Side-chain substitutions in a minibinder against a decapod apolipoprotein D-like protein

The target was an apolipoprotein D-like protein from a decapod crustacean, and the binder was a helical miniprotein of 64 residues.

Target sequence: MTQFWTLLLLASVCVSFGATSCPNLRLMKNFSTDKYMGVWYEIQAQPNIFQSIKSCLASSYKRVKTEIHVLSEGLDSSGASTTTKSILKIVDPQNPAHMVTDFVPGVEPPFDIVDTDYKTFSCAHSCLSIVGIKTEFVFIYSRNRTLRSNSTQHCLSIFESYGIDLSSLVNTPQRNCHSRHDL

Starting binder sequence: DYLQERFDLGAKLFKFAYRLLIKKNAPEENIEEGKRMMRRFIKKYGKINPDAAEVAKEIIKKLD

In silico complex, binder last:
Amino acid sequence: MTQFWTLLLLASVCVSFGATSCPNLRLMKNFSTDKYMGVWYEIQAQPNIFQSIKSCLASSYKRVKTEIHVLSEGLDSSGASTTTKSILKIVDPQNPAHMVTDFVPGVEPPFDIVDTDYKTFSCAHSCLSIVGIKTEFVFIYSRNRTLRSNSTQHCLSIFESYGIDLSSLVNTPQRNCHSRHDL
Amino acid sequence: DYLQERFDLGAKLFKFAYRLLIKKNAPEENIEEGKRMMRRFIKKYGKINPDAAEVAKEIIKKLD
């Protein structure tokens, strides 16, 4: 059972009493979903057993009526091309940086934009309590398959200021991707 | 397809939740939350995804 390794680390934190609540992050004010549309490449994220795409992850955001449709493409752990779709919804139009995503029926994890310049980088966060245990992911996205280190460090310092444990954060491979975000 | 992918994620979620609860000797309130989550899934989606519902039923039995 290979998911054991990643989730065991989170479960170890949850034996620690302080691991059961999600932090309250200040999200991006005046966030424009229209400016956020288009393609984002994942640069860094924590290992996520719920994400089948393991490399060359590119996500295309498109508004469809009141929803935001996200088409994600890349390679799975065997190197095979794969595509997934998710739908984002804005819960409160006055706080559009807080969105919820479809996932499992009856479970809609948040997708929160902490900071972005729309043109180069995005710092995102998702945290959900599963059976009273915190499940938390941070994401660093770029408009290109690479990102300047000062933009990466910007996102990291924001996450660190909230006490988020980044020790499991890894680079998402974005080399030798044979399609245009072309899969 | 899209719905099948979401139901496959559900089975994954239930197995993940079970491992957290058992490996960490979780408090009774966390165990009961896990059972409620799985029972809601079975009630609402069990007919359209019987495989994931069966996984949920098996896990509830192990937690009892």

The site on the target was largely hydrophobic. Its loops supplied Ile49, Phe50, Asp102, Phe103, Val104, Pro105, Val107, Val131 and Gly132, and its strands supplied Lys85, Ser86, Ile87, Ile130, Ile133 and Thr135.

All structures and changes in binding described here were computed, not measured. Each variant was made from the best design up to that point, called the parent sequence, and compared with it.

1. The p.Arg6Thr variant was predicted to engage the target less strongly than the parent sequence did. A long, positively charged side chain in helix 1 became a short, branched one. Neither design could be placed on the target with confidence, so no particular contact could be blamed.

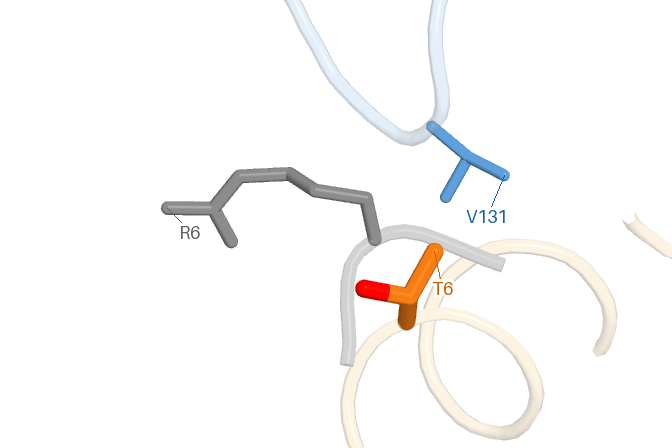
Close-up of p.Arg6Thr with target Val131, the old binder laid onto the new pose, showing the old side chain in gray, the new one in orange and the target in blue. Each close-up shows one of several predicted models, with close polar atoms joined by dashes; only those that persist from model to model count as bonds in the text.

2. The substitution p.Leu9Ile was computed to be unfavorable for binding. Isoleucine branches next to the backbone and generally suits a helix less well than leucine, which may have mattered in helix 1. There was no dependable binding geometry to check this against.

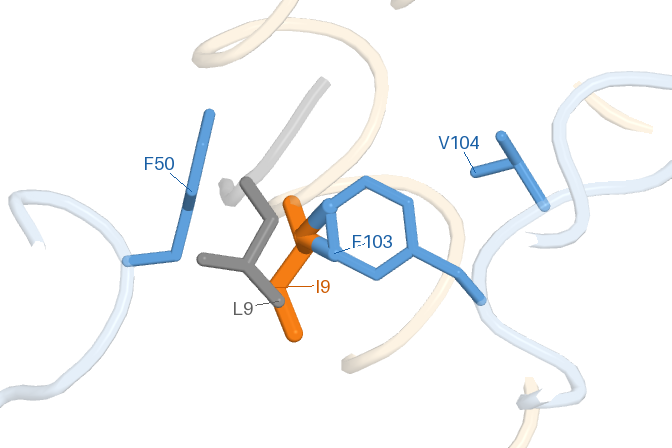
Close-up of p.Leu9Ile with target Phe50, Phe103 and Val104.

3. The pair p.Arg6Gly/p.Asn30Glu was evaluated for its effect on binding, and the prediction was unfavorable. Glycine could have loosened helix 1, while glutamate added a negative charge to helix 2. The binder's placement remained uncertain, and the two effects could not be separated.

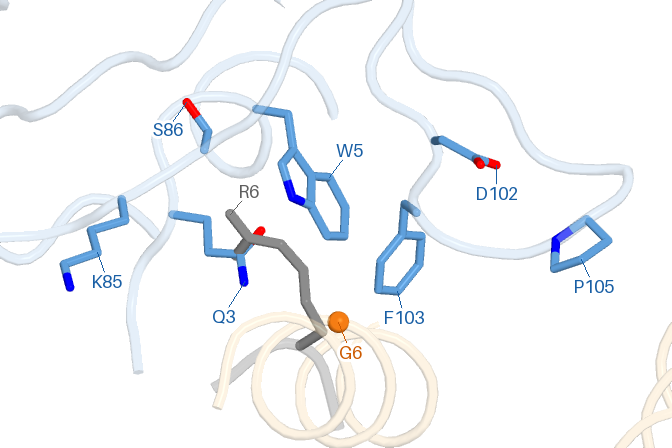
Close-up of p.Arg6Gly with target residues including Lys85, Asp102, Phe103 and Pro105.

4. With p.Arg6Lys, the modelled complex weakened. Lysine kept the positive charge, so charge alone did not seem to be enough at this position, although no trustworthy contacts were available to show why.

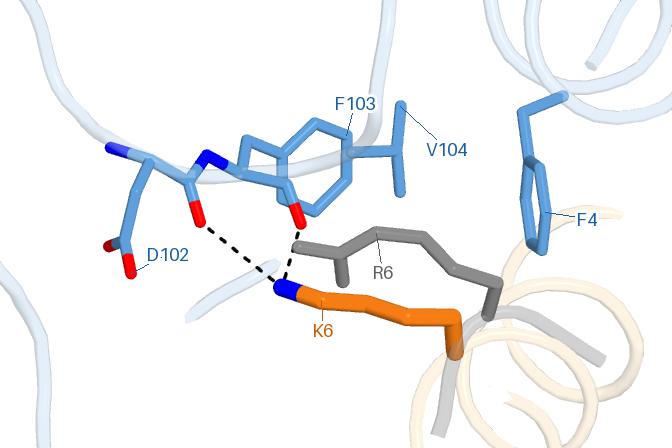
Close-up of p.Arg6Lys, the old binder laid onto the new pose, with target Phe4, Asp102, Phe103 and Val104.

5. The p.Arg6Tyr variant was expected to bind less strongly than the parent sequence. An aromatic ring in place of arginine left the binder's orientation just as unresolved, so the loss had no structural explanation.

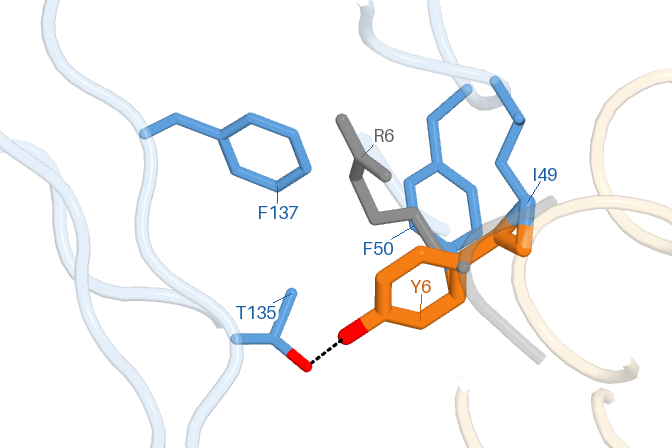
Close-up of p.Arg6Tyr, the old binder laid onto the new pose, with target Ile49, Phe50, Thr135 and Phe137.

6. The substitution p.Arg19Pro was unfavorable for predicted binding. Proline lacks the backbone amide hydrogen that a helix relies on and may have distorted helix 1. That inference rested on general chemistry, as neither complex was modelled reliably.

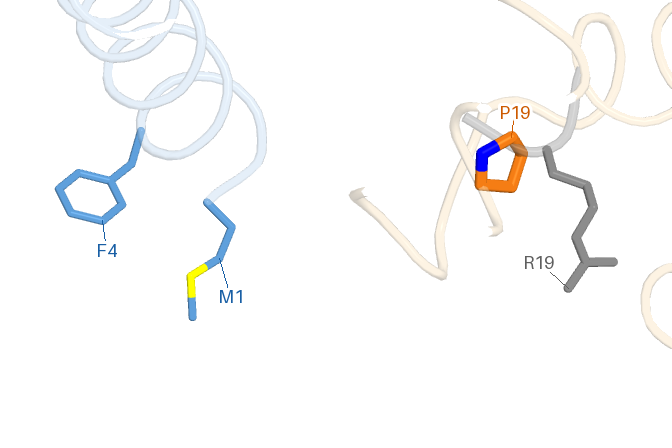
Close-up of p.Arg19Pro with target Met1 and Phe4.

7. When p.Lys12Glu was evaluated, the computed call was unfavorable. It reversed a charge on helix 1, but neither side chain could be assigned a definite partner on the target. The starting design remained the parent sequence.

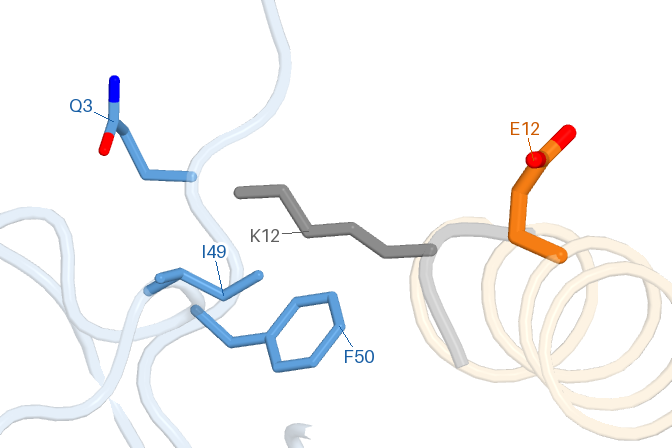
Close-up of p.Lys12Glu with target Gln3, Ile49 and Phe50.

8. Owing to p.Gly34Phe, the predicted complex strengthened. The binder now took up a well-defined position, with the new ring on helix 2 resting against target Val131. Phenylalanine offered a nonpolar surface to this hydrophobic loop residue, and replacing glycine may also have steadied the helix. This variant became the parent sequence.

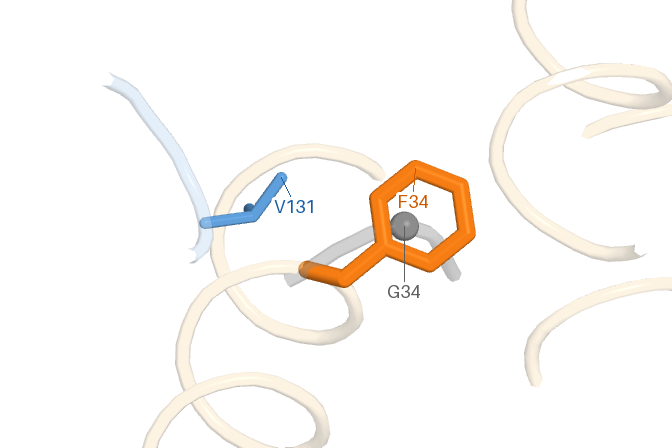
Close-up of p.Gly34Phe with target Val131.

9. The p.Tyr45Met variant was predicted to engage the target far less strongly than the parent sequence did. Binder Tyr45, on helix 2, had lain against target Pro105, and with methionine the binder no longer docked convincingly. Aromatic rings stack well on proline, and a flexible chain was probably a poor substitute for that flat face. Tyr45 stayed.

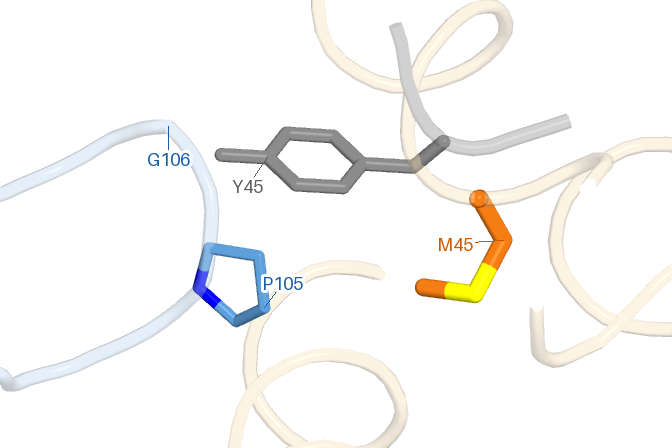
Close-up of p.Tyr45Met, the variant laid onto the earlier design's pose, with target Pro105 and Gly106.

10. The substitution p.Arg6Glu was computed to be highly unfavorable for binding. In the parent sequence, Arg6 hydrogen-bonded to the backbone of target Lys85 and Phe103, whereas the variant had no reliable placement. Glutamate cannot donate hydrogen bonds to backbone carbonyls, and it may also have been repelled by nearby target Asp102. Arginine was retained.

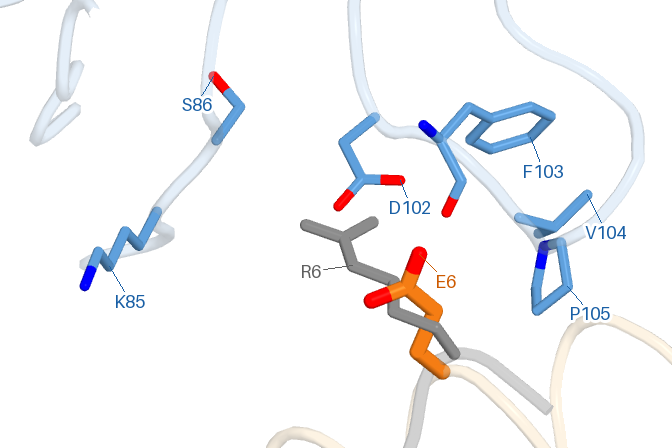
Close-up of p.Arg6Glu, the variant laid onto the earlier design's pose, with target residues including Lys85, Asp102 and Phe103.

11. The pair p.Tyr2Leu/p.Gly10Trp was assessed, and the prediction was strongly unfavorable. Both helix 1 residues had made only glancing contact, Tyr2 with target Lys85, Ser86, Ile87 and Asp102, and Gly10 with target Val104. The variant lost its defined binding mode and was dropped. Tryptophan may have been too bulky where glycine allowed a close approach, but the loss of tyrosine could also have contributed.

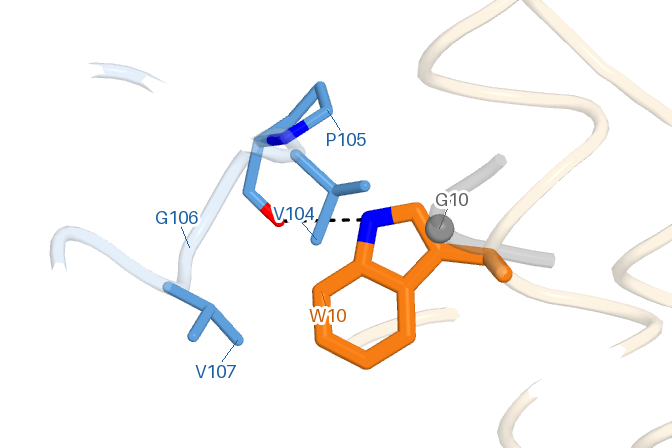
Close-up of p.Gly10Trp with target Val104, Pro105, Gly106 and Val107.

12. With p.Ala17Leu/p.Leu20Lys, the modelled complex strengthened greatly. On helix 1, Ala17 had made no consistent contact, whereas Leu17 reached target Ile130, Val131 and Ile133, an aliphatic cluster well suited to leucine. Binder Leu20 had touched target Val15 and Ile133, and Lys20 kept only Ile133, presumably through its hydrocarbon stem. The whole binder also shifted. Its Arg6 settled against target Phe103, and its Lys12 met target Phe50 and hydrogen-bonded to the backbone of target Ile49. Meanwhile, binder Leu9 left target Val104, and binder Leu21 and Lys24 left target Phe17. Better coverage of the cluster was a plausible cause of the gain, but neither substitution was tested alone. Both were carried forward.

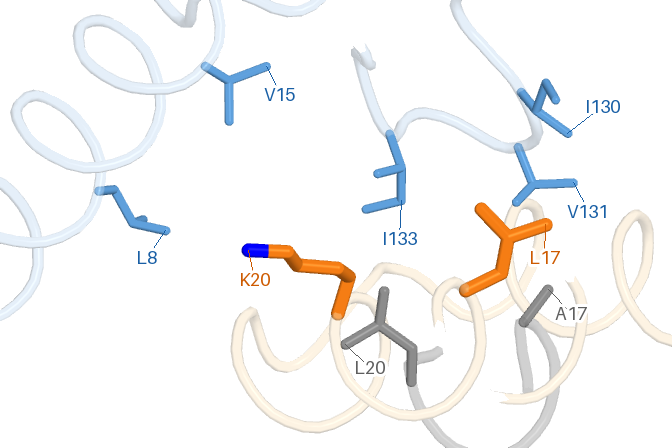
Close-up of p.Ala17Leu/p.Leu20Lys with target Leu8, Val15, Ile130, Val131 and Ile133.

13. The p.Phe41Met variant was expected to hold the target less strongly than the parent sequence did. Phe41, on helix 2, had only grazed target Val104 and Pro105, while methionine packed against Pro105, so the contacts did not explain the decline. The rigid ring may have helped support the binder's own fold, and it was kept.

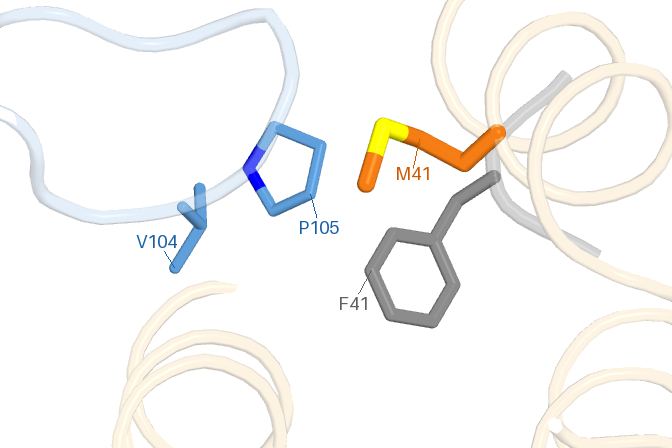
Close-up of p.Phe41Met with target Val104 and Pro105.

14. The substitution p.Phe7Leu was favorable for predicted binding. Both side chains reached from helix 1 to target Pro105, and the contact changes lay elsewhere. Binder Phe41 now packed against target Val104, while binder Arg6 lost its hydrogen bond to the backbone of target Phe103 and binder Leu9 lost touch with target Phe50. The smaller leucine may have let the helices sit more comfortably around the loop, though this mixed exchange gave no clear cause. The variant became the parent sequence.

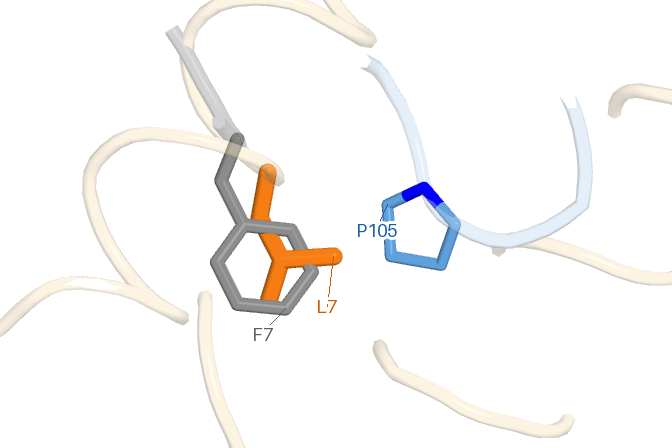
Close-up of p.Phe7Leu with target Pro105.

15. When p.Phe34Ile was evaluated, the computed call was about neutral. Isoleucine leaned on target Val131 as phenylalanine had. Binder Asn30 gained a hydrogen bond to that valine's backbone, and binder Phe41 lost its packing with target Val104. Position 34 therefore seemed to need hydrophobic bulk rather than an aromatic ring as such. The parent sequence kept Phe34.

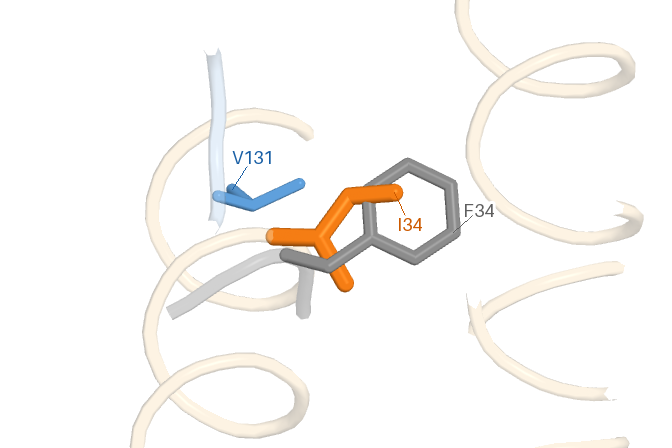
Close-up of p.Phe34Ile with target Val131.

16. Owing to p.Arg6Trp, the predicted complex weakened. Arg6 had formed a salt bridge with target Asp102 while lying along target Phe103 and Pro105. Tryptophan packed against target Asp102 and Val104 and hydrogen-bonded to the Phe103 backbone, but could not pair charges. Hydrogen bonds from binder Tyr2 to target Asp102 and from binder Lys24 to the backbone of target Gly132 also disappeared, as did the contact of binder Leu13 with target Val104. Since lysine had also fared worse in an earlier background, arginine's advantage probably combined charge, reach and hydrogen-bonding geometry. The substitution was not kept.

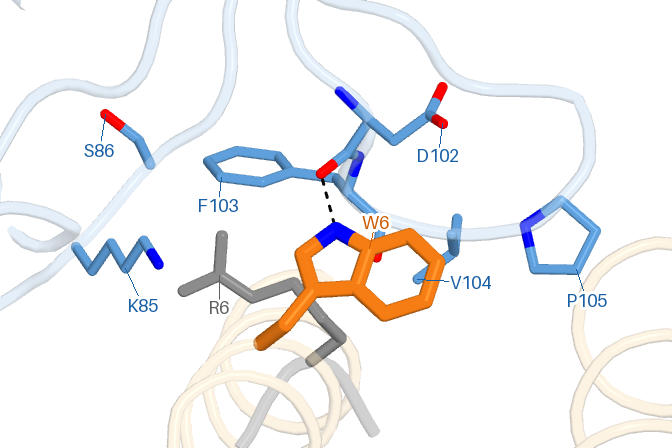
Close-up of p.Arg6Trp with target residues including Asp102, Phe103, Val104 and Pro105.

The best design overall was variant 14, which carried p.Phe7Leu/p.Ala17Leu/p.Leu20Lys/p.Gly34Phe. It was predicted to bind far better than the starting design, through a confidently modelled interface.

Final binder sequence: DYLQERLDLGAKLFKFLYRKLIKKNAPEENIEEFKRMMRRFIKKYGKINPDAAEVAKEIIKKLD

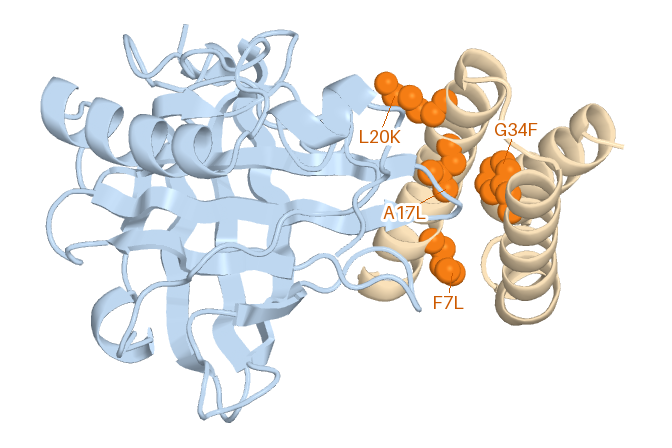
The whole final complex, with the target in pale blue, the binder in pale orange and the side chains that differ from the start as orange spheres.

Taken together, the predictions favored a hydrophobic binder face with a few well-placed polar anchors. Over target Ile130, Val131 and Ile133, they favored binder Leu17 together with Lys20, and a substantial nonpolar residue at position 34, either phenylalanine or isoleucine. Binder Leu21, Lys24 and Met37 helped cover the same patch. Around target Val104 and Pro105, they preferred leucine to phenylalanine at binder position 7, and the aromatic Phe41 and Tyr45 to methionine. Binder Leu9, Leu13 and Phe16 supplied nonpolar packing across target Ile49, Phe50 and Phe103, although positions 13 and 16 were never varied. The main polar anchors were binder Arg6 and Tyr2 at target Asp102, and binder Lys12 at the backbone of target Ile49.

On the binder, the predictions argued against replacing Arg6, especially with glutamate, and against giving up the ring at position 45 or leaving glycine at 34. They also disfavored isoleucine at 9, glutamate at 12, proline at 19, and the combination of leucine at 2 with tryptophan at 10.